# Side-chain swaps in an antibody Fv against a universal stress protein

The target is a universal stress protein family protein from Natranaerovirga.

Target sequence: MKKKVLVCITIQENSLRLIKEGSSLASSQDAEFHILHVEKGMSIFDQEGSVSVLEKLFELGKELGGEIHFISDQDVVGRIVKMTRDLEITHLIIGQTMENKVKRLLKKDMNNRLVTSLDNIEIVVMDRYNN

Starting Fv, numbered sequentially along each chain: VH: EVQLVESGGGLIQPGGSLRLSCAASGLTSSDYLMSWVRQAPGKGLEWVSVILIRYPTTYADSVKGRFTISRDNSKNTLYLQMNSLRAEDTAVYYCARFTRNSASWGQGTLVTVSS VL: DIQMTQSPSSLSASVGDRVTITCQASQDKVDYLNWYQQKPGKAPKLLIYDAPKSSTGVPSRFSGSGSGTDFTFTISSLQPEDIATYYCQQQTVGTKTFGQGTRLEIK

The two are predicted to dock like this:
């Protein structure tokens, strides 16, 4: 059974911790390591400095051996669910604010495809306020 | 004023490789995207690739795995490495800079892929 | 990749006519829809960004409307210098997909 870790990040400095934890999990599981950012339109240009933060996050991801996925979609949670399905992710790392929506949509997507329960995917939730 | 000048086009055989360059001047902020857009003779515009700073990079399905976009910010230069060229890659290749509300284009460089 | 379908593919009209071009996105909502004008031998020129917003210096006869997957570009009173091919474009950080174009001629 091949293990695959997907880390879903937003453009925040503390997403560096999610990437590092994802890398650690992938190493411990001998798993593929994947990093996803879903960009809503042109929103990266709404705040000064966001471009530099995203580049820093992806640079770390690549240094840690991760495959970078950058996708544009208005439906961020729906795209995370689609990527989890399409990549056959076994371990999904997300921030606390997205947990309930992602879990709900994953269950709905699996039921629609006549696939078994969420037990096939481990969801790891991380608090973004860590020192 | 942003100015973009493409170079490196020419005649190449199918299966060959070519590297395009785009020299940029007048870039005064980091709130933009660089892109390659192509136009086959008598045809419409086709998006090829986009790059932010160094990452992320994105590609049209028709060129994924064959073309690589990159940039050297110290030289204000954008590159397109084109490998495994096919006849359908024949086009004028434009370098473009996009913001939320503006677009700047070079004059294009012609790539012809023919035996 | 998203596909952008323009209609019609070509169009002839007289000076002073109202001209309408449509653009439809495949299966996804489009937030940022742009319109370009390209004259023969020239690079494209941005007319409408994030429809319906006009680019700087663009004559008021050019306008854009629509939302979701269906967008319309209008020239309210066609001028001789408006002979060109017009393109819609979906824009995100990661994509710049163009429609196939509409060639506009003057009768």
């Amino acid at each position: 059974m091949k293990k695959k870790v997907l880390v879903c990040i937003t453009i925040q400095e503390n997403s560096l911790r999610l990437i590092k934890e994802g890398s650690s999990l992938a190493s411990s599981q001998d798993a593929e390591f994947h990093i996803l950012h879903v960009e809503k339109g042109m929103s990266i240009f709404d705040q000064e400095g966001s471009v530099s933060v995203l580049e820093k996050l992806f640079e770390l991801g690549k240094e840690l051996g991760g495959e970078i996925h950058f996708i544009s979609d208005q439906d961020v949670v729906g795209r995370i669910v689609k990527m989890t399905r399409d990549l056959e992710i076994t371990h999904l790392i997300i921030g606390q604010t997205m947990e309930n929506k992602v879990k709900r949509l994953l269950k709905k997507d699996m039921n629609n495809r006549l696939v078994t329960s969420l037990d096939n995917i481990e969801i790891v939730v991380m608090d973004r306020y860590n020192n | 004023e942003v100015q973009l000048v493409e170079s490196g086009g020419g005649l190449i055989q199918p299966g060959g490789s070519l590297r395009l360059s785009c020299a940029a001047s007048g870039l005064t902020s980091s709130d933009y995207l660089m892109s390659w857009v192509r136009q086959a003779p008598g045809k419409g515009l086709e998006w090829v690739s986009v790059i932010l700073i160094r990452y992320p990079t994105t590609y049209a399905d028709s060129v994924k795995g064959r073309f690589t976009i990159s940039r050297d910010n110290s030289k204000n230069t954008l590159y397109l490495q084109m490998n495994s060229l096919r006849a359908e890659d024949t086009a004028v290749y434009y370098c473009a800079r996009f913001t939320r509300n503006s677009a700047s284009w070079g004059q294009g460089t012609l790539v012809t892929v023919s035996s | 990749d998203i596909q952008m379908t323009q209609s019609p593919s070509s169009l002839s009209a007289s000076v002073g006519d109202r001209v309408t071009i449509t653009c439809q996105a495949s299966q996804d909502k489009v937030d940022y829809l742009n319109w370009y004008q390209q004259k023969p031998g020239k690079a494209p020129k941005l007319l409408i960004y994030d429809a319906p917003k006009s680019s700087t210096g663009v004559p008021s006869r050019f306008s854009g409307s629509g939302s979701g997957t269906d967008f319309t570009f209008t020239i309210s009173s066609l001028q001789p210098e408006d002979i060109a091919t017009y393109y819609c474009q979906q824009q995100t950080v990661g994509t710049k997909t163009f429609g196939q174009g509409t060639r506009l001629e003057i009768k």

All structures and outcomes here come from computed predictions of the interface, with no affinity measured.

## Trial 1: heavy-chain D31->M + light-chain Y32->W

Heavy-chain D31->M + light-chain Y32->W ranks far lower than the starting design, which remains the incumbent. Originally the aspartate rests against target F45, and the tyrosine covers target G41 and M42. The variant cannot be placed reliably on the target, so its contacts are unknown. Both replacements are larger and may crowd the site, but neither can be blamed alone.

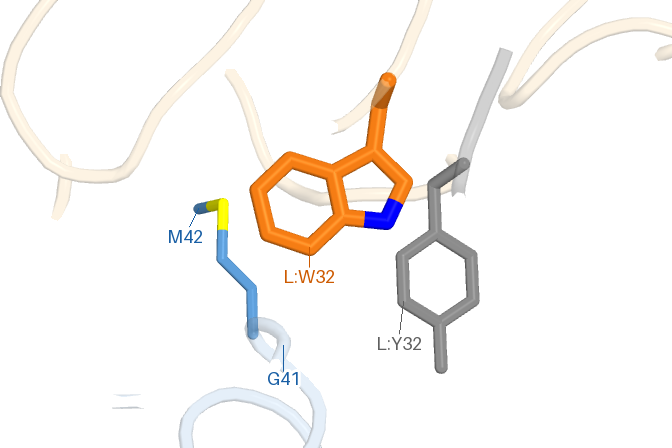
Light-chain Y32->W beside target G41 and M42, with the old side chain gray, the new one orange and target residues blue. Dashes in these pictures mark polar contacts in a single prediction; the discussion ignores those that don't recur across predictions.

## Trial 2: heavy-chain R54->N + light-chain Q91->I

The pair heavy-chain R54->N + light-chain Q91->I is predicted to diminish binding. The arginine, in CDR-H2, forms salt bridges with target E55 and E59, and its backbone hydrogen-bonds to E55. The short, neutral asparagine only grazes E55. Since the isoleucine keeps the glutamine's contact with target M42, lost charge pairing is the likelier cause.

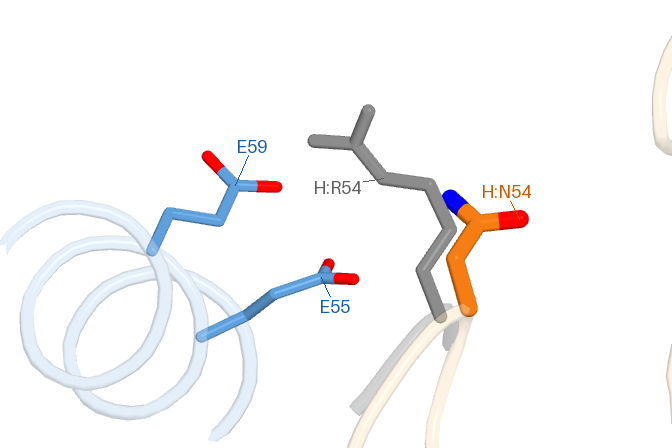
Heavy-chain R54->N with target E55 and E59.

## Trial 3: heavy-chain L52->V + light-chain D31->N

With heavy-chain L52->V + light-chain D31->N, the design comes out behind in the prediction. The leucine lies against target F45 and V51, whereas the shorter valine meets target F70 instead. The asparagine preserves the hydrogen bond to target Q74 and also reaches G41. Heavy-chain R54, P56 and R100 each lose a contact, suggesting that the heavy chain sits less snugly.

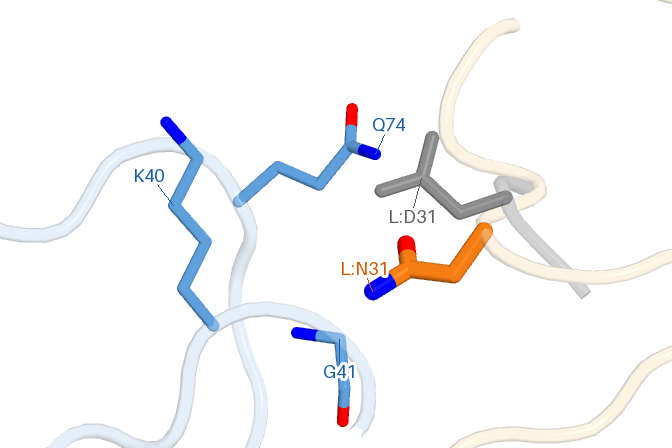
Light-chain D31->N near target K40, G41 and Q74.

## Trial 4: heavy-chain L52->P + heavy-chain T99->S

Heavy-chain L52->P + T99->S is far inferior by the score. No dependable pose emerges, so I can only reason from the incumbent. There the threonine merely brushes target M42, while the leucine sits on target F45 and V51. Proline removes that reach and constrains the backbone, making it the stronger suspect.

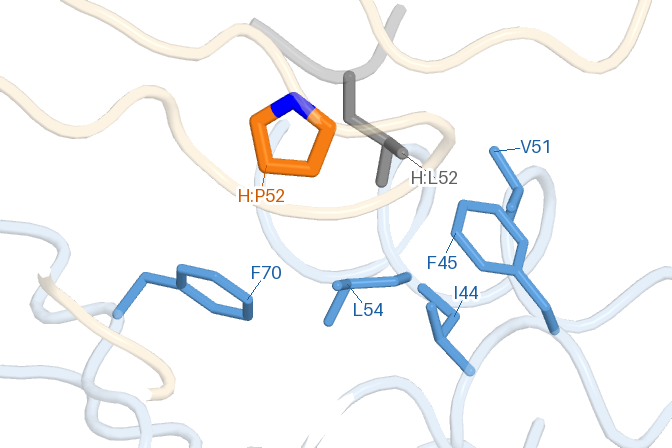
Heavy-chain L52->P, overlaid on the incumbent's pose, among target I44, F45, V51, L54 and F70.

## Trial 5: heavy-chain T99->F + light-chain D31->S

Combining heavy-chain T99->F + light-chain D31->S gives a design that ranks lower. The new ring in CDR-H3 reaches target F45, but heavy-chain D31 and R100 both lose that residue, so the ring may simply displace existing packing. The serine still hydrogen-bonds to target Q74, though it no longer packs against it.

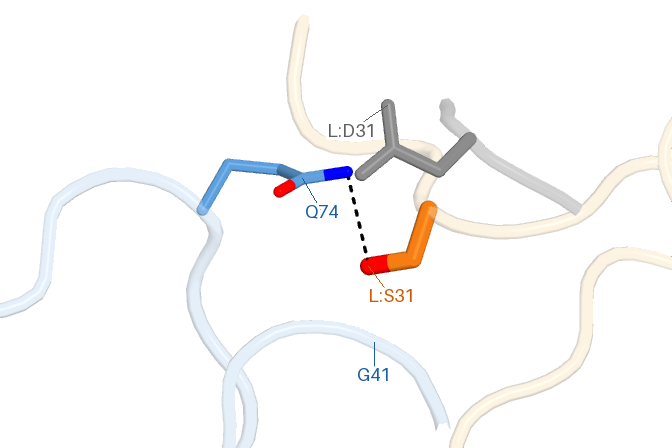
Light-chain D31->S beside target G41 and Q74.

## Trial 6: heavy-chain R54->S + light-chain Q91->R

The prediction puts heavy-chain R54->S + light-chain Q91->R behind the incumbent. Serine hydrogen-bonds to target E55 but cannot replace the salt bridges to E55 and E59. The new arginine still lies against target M42, while neighbouring light-chain T92 loses its hydrogen bond to target S72. As in trial 2, the missing charge at heavy-chain 54 is a plausible cause, though the second swap clouds the reading.

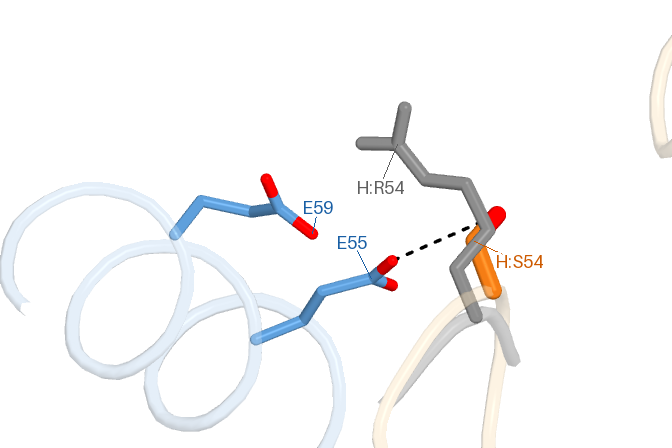
Heavy-chain R54->S with target E55 and E59.

## Trial 7: light-chain G94->E

Light-chain G94->E is predicted to boost binding and is carried forward. Glycine at this CDR-L3 position hardly reaches F70 and S72 on a target strand. Glutamate spans the gap, lying against target I71 and hydrogen-bonding to the backbone of S72, where an amide would be a natural partner for a carboxylate.

Elsewhere, heavy-chain Y32 gains target F45 and V51 and heavy-chain L52 gains F58, while heavy-chain D31 leaves F45 and light-chain T92 gives up its bond to S72. As the only swap, the glutamate earns the credit.

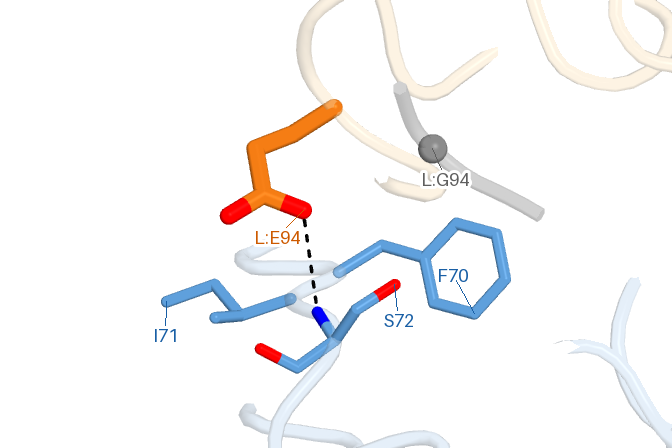
Light-chain G94->E alongside target F70, I71 and S72.

## Trial 8: heavy-chain I53->T + light-chain K29->I

Heavy-chain I53->T + light-chain K29->I ranks higher, and both swaps join the incumbent. Threonine drops the old contact with target V51 but stays against E55, whose acidic surroundings may suit a small polar group. Light-chain 29 makes no consistent target contact before or after, so any effect there is probably indirect.

Light-chain Y32 trades packing on target M42 for a hydrogen bond to the G41 backbone, heavy-chain R100 adds packing against target D46, and heavy-chain Y32 loses its recent gains. These mixed changes do not clearly explain the result.

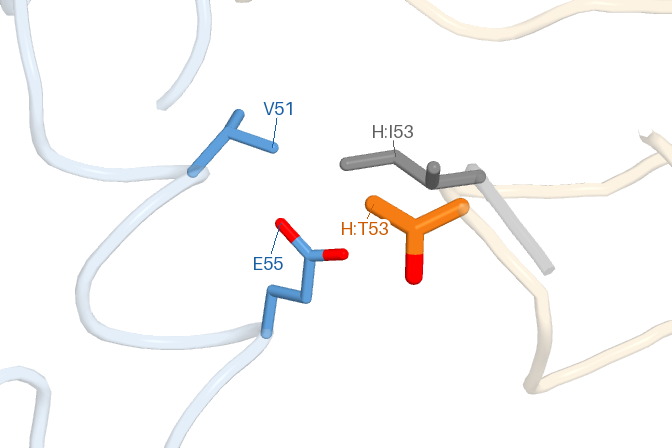
Heavy-chain I53->T near target V51 and E55.

## Trial 9: heavy-chain Y55->L + heavy-chain P56->V

The adjacent swaps heavy-chain Y55->L + P56->V come out ahead in the prediction and are both kept. Leucine covers the same helical target residues as tyrosine, F58, E59 and K62, so an aromatic ring seems unnecessary. Valine retains proline's contacts with target F58 and F70 but not I68.

Across the interface, light-chain V93 regains a main-chain hydrogen bond with target G41 and contact with M42, although light-chain Y32 loses its bond to G41. Perhaps the altered CDR-H2 lets the whole Fv settle better, but the two swaps cannot be separated.

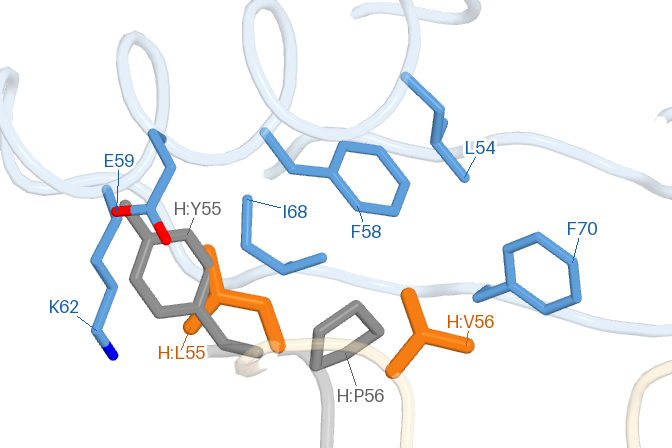
Heavy-chain Y55->L + P56->V among target L54, F58, E59, K62, I68 and F70.

## Trial 10: light-chain Y32->E

Light-chain Y32->E ranks about level with the incumbent and is not adopted. The tyrosine now rests on target G41 and hydrogen-bonds to Q74. Glutamate does both and also packs against Q74, which suggests that reach and a polar tip are enough here.

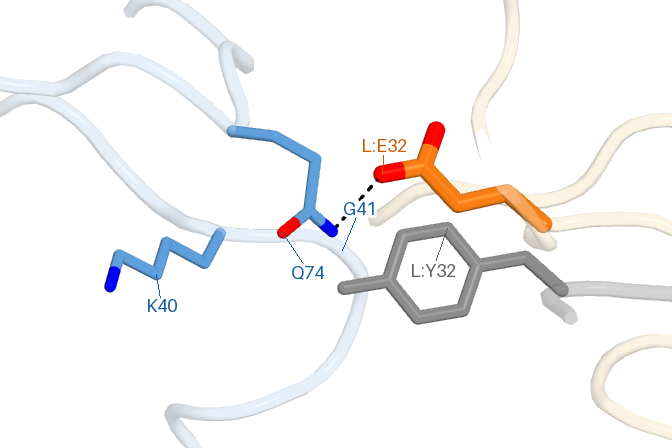
Light-chain Y32->E beside target K40, G41 and Q74.

## Trial 11: heavy-chain L52->E + light-chain T92->F

Together, heavy-chain L52->E + light-chain T92->F are predicted to diminish binding sharply. In the incumbent, the leucine touches target V51 and F70, and the threonine lies against target G41. The variant's placement is too uncertain to read. Burying a carboxylate among hydrophobic residues would be costly, and a phenyl ring might also crowd the target loop.

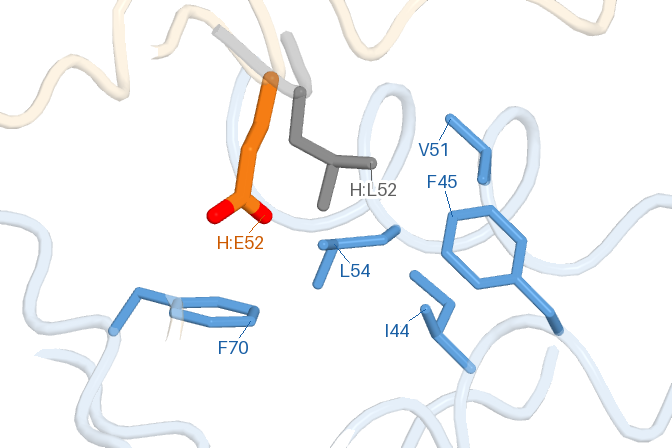
Heavy-chain L52->E, overlaid on the incumbent's pose, among target I44, F45, V51, L54 and F70.

## Trial 12: heavy-chain Y32->S

Swapping heavy-chain Y32->S leaves the score essentially unchanged, and the incumbent stays. The tyrosine only skims target F45 and V51, and serine skims F45 alone. This ring apparently contributes little in the current pose.

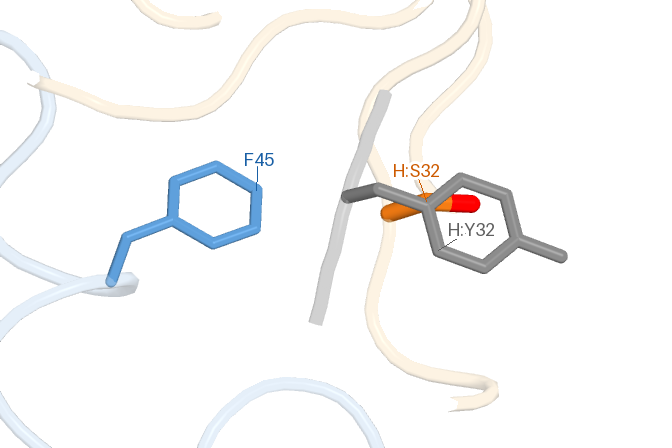
Heavy-chain Y32->S next to target F45.

## Trial 13: heavy-chain L52->I + heavy-chain V56->G

Heavy-chain L52->I + V56->G falls far behind in the prediction. Isoleucine keeps target V51 and F70 and adds I44, but glycine all but abandons target F58 and F70. Light-chain E94 also loses contact with F70. I suspect the uncovered aromatic rings and a more flexible loop, although the isoleucine's different branching could contribute.

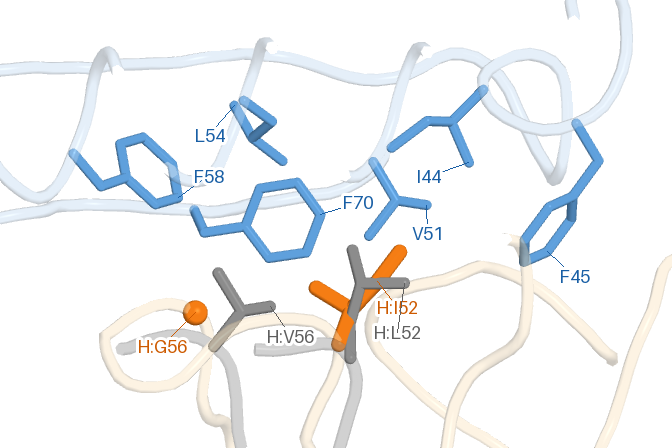
Heavy-chain L52->I + V56->G with target I44, F45, V51, L54, F58 and F70.

## Trial 14: heavy-chain T53->R + light-chain V30->H

By the score, heavy-chain T53->R + light-chain V30->H is greatly inferior. Arginine keeps the contact with target E55 and adds V51, but forms no salt bridge. Histidine lies against target Q74 as valine does. Light-chain E94 loses target F70 while other contacts appear, so the contacts do not account for so large a drop.

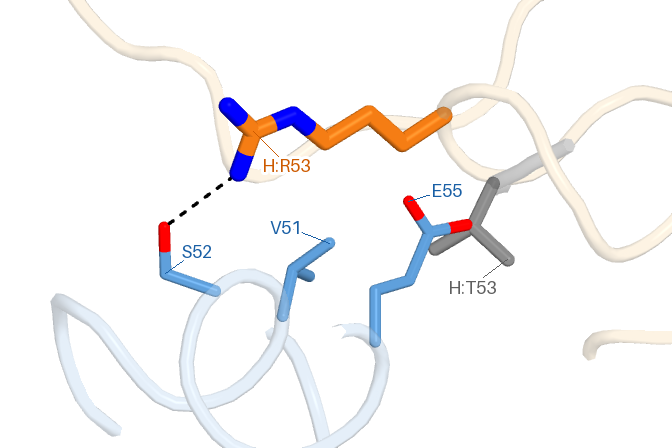
Heavy-chain T53->R near target V51, S52 and E55.

## Trial 15: heavy-chain R100->G + light-chain E94->H

The variant with heavy-chain R100->G + light-chain E94->H ranks lower. Glycine forfeits the salt bridge to target D46 and most of the contact with M42. Histidine still covers target F70, I71 and S72 and hydrogen-bonds to S72, but its backbone partner becomes F70 instead of S72. Either change could be responsible.

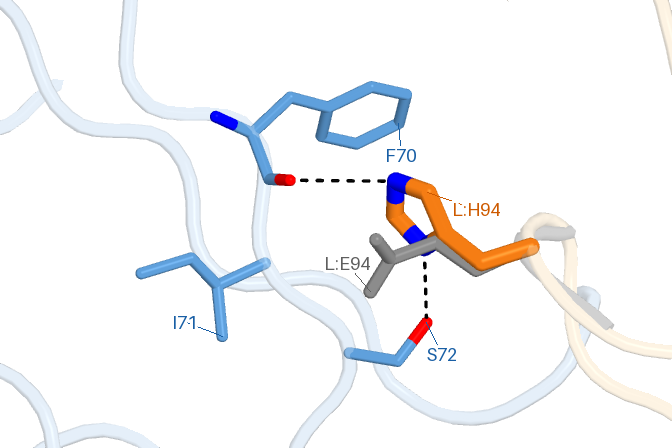
Light-chain E94->H alongside target F70, I71 and S72.

## Trial 16: heavy-chain L33->I

Heavy-chain L33->I roughly ties with the incumbent in the prediction, so leucine is retained. Both isomers sit against target M42 and F45, a hydrophobic patch that seems to accept either shape.

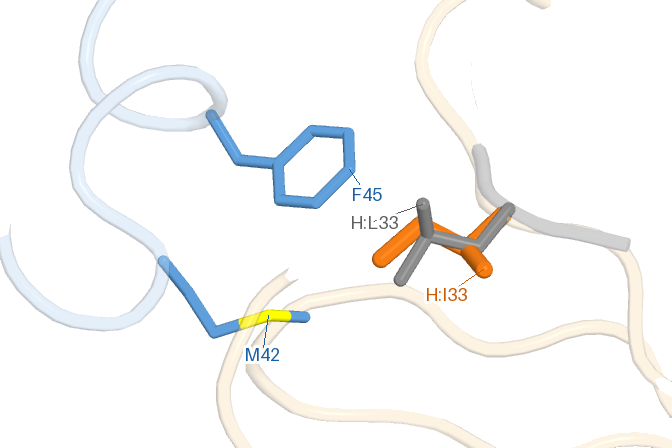
Heavy-chain L33->I with target M42 and F45.

## Trial 17: light-chain E94->F

On its own, light-chain E94->F is predicted to diminish binding. Phenylalanine covers target F70, I71 and S72 just as glutamate does, but loses the hydrogen bonds to the backbone and side chain of S72. This suggests that glutamate's advantage depends on its polar bonds and goes beyond filling space.

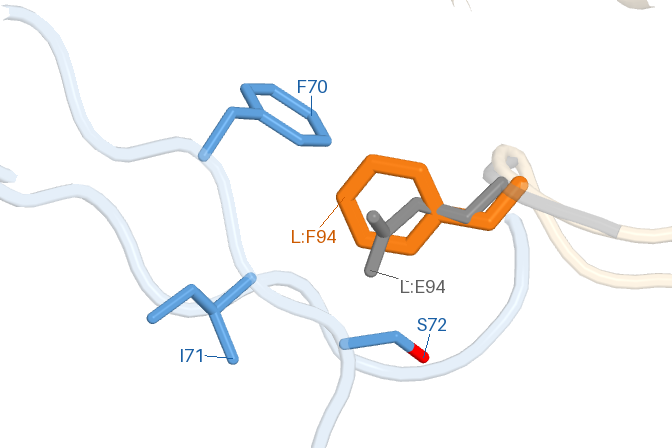
Light-chain E94->F alongside target F70, I71 and S72.

## The final design and what the target wants

The best design is the incumbent from trial 9, carrying heavy-chain I53->T + Y55->L + P56->V and light-chain K29->I + G94->E. It ranks far higher than the start, and its interface is predicted with confidence.

Final sequence: VH: EVQLVESGGGLIQPGGSLRLSCAASGLTSSDYLMSWVRQAPGKGLEWVSVILTRLVTTYADSVKGRFTISRDNSKNTLYLQMNSLRAEDTAVYYCARFTRNSASWGQGTLVTVSS VL: DIQMTQSPSSLSASVGDRVTITCQASQDIVDYLNWYQQKPGKAPKLLIYDAPKSSTGVPSRFSGSGSGTDFTFTISSLQPEDIATYYCQQQTVETKTFGQGTRLEIK

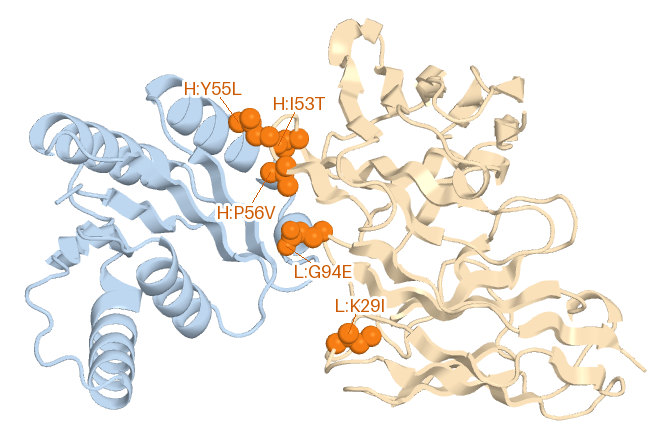
The whole final complex, with the target pale blue, the binder pale orange and side chains that differ from the start as orange spheres.

The predictions favor aliphatic side chains over the target's hydrophobic surface. Leucine or isoleucine at heavy-chain 33 covers target M42 and F45, while heavy-chain L52, L55 and V56 together cover target V51, F58 and F70. Light-chain V93 adds packing on target E39, M42 and F70, with a main-chain hydrogen bond to G41.

Around that core, they favor well-placed polar groups. The clearest case is glutamate at light-chain 94, bonded to target S72, which outranks both glycine and phenylalanine in single swaps. Arginines at heavy-chain 54 and 100 pair with target E59 and D46 respectively, and threonine at heavy-chain 53 sits against E55, though the support for these comes from paired swaps. There is latitude at heavy-chain 32, which accepts serine, and light-chain 32, which accepts glutamate.

The predictions disfavor designs that remove either arginine, replace heavy-chain L52 or reduce heavy-chain 56 to glycine. Designs with added bulk at heavy-chain 31, 53 or 99, or at light-chain 30, 32 or 92, also rank lower. All these warnings come from paired swaps, so they apply more firmly to the combinations than to any one residue.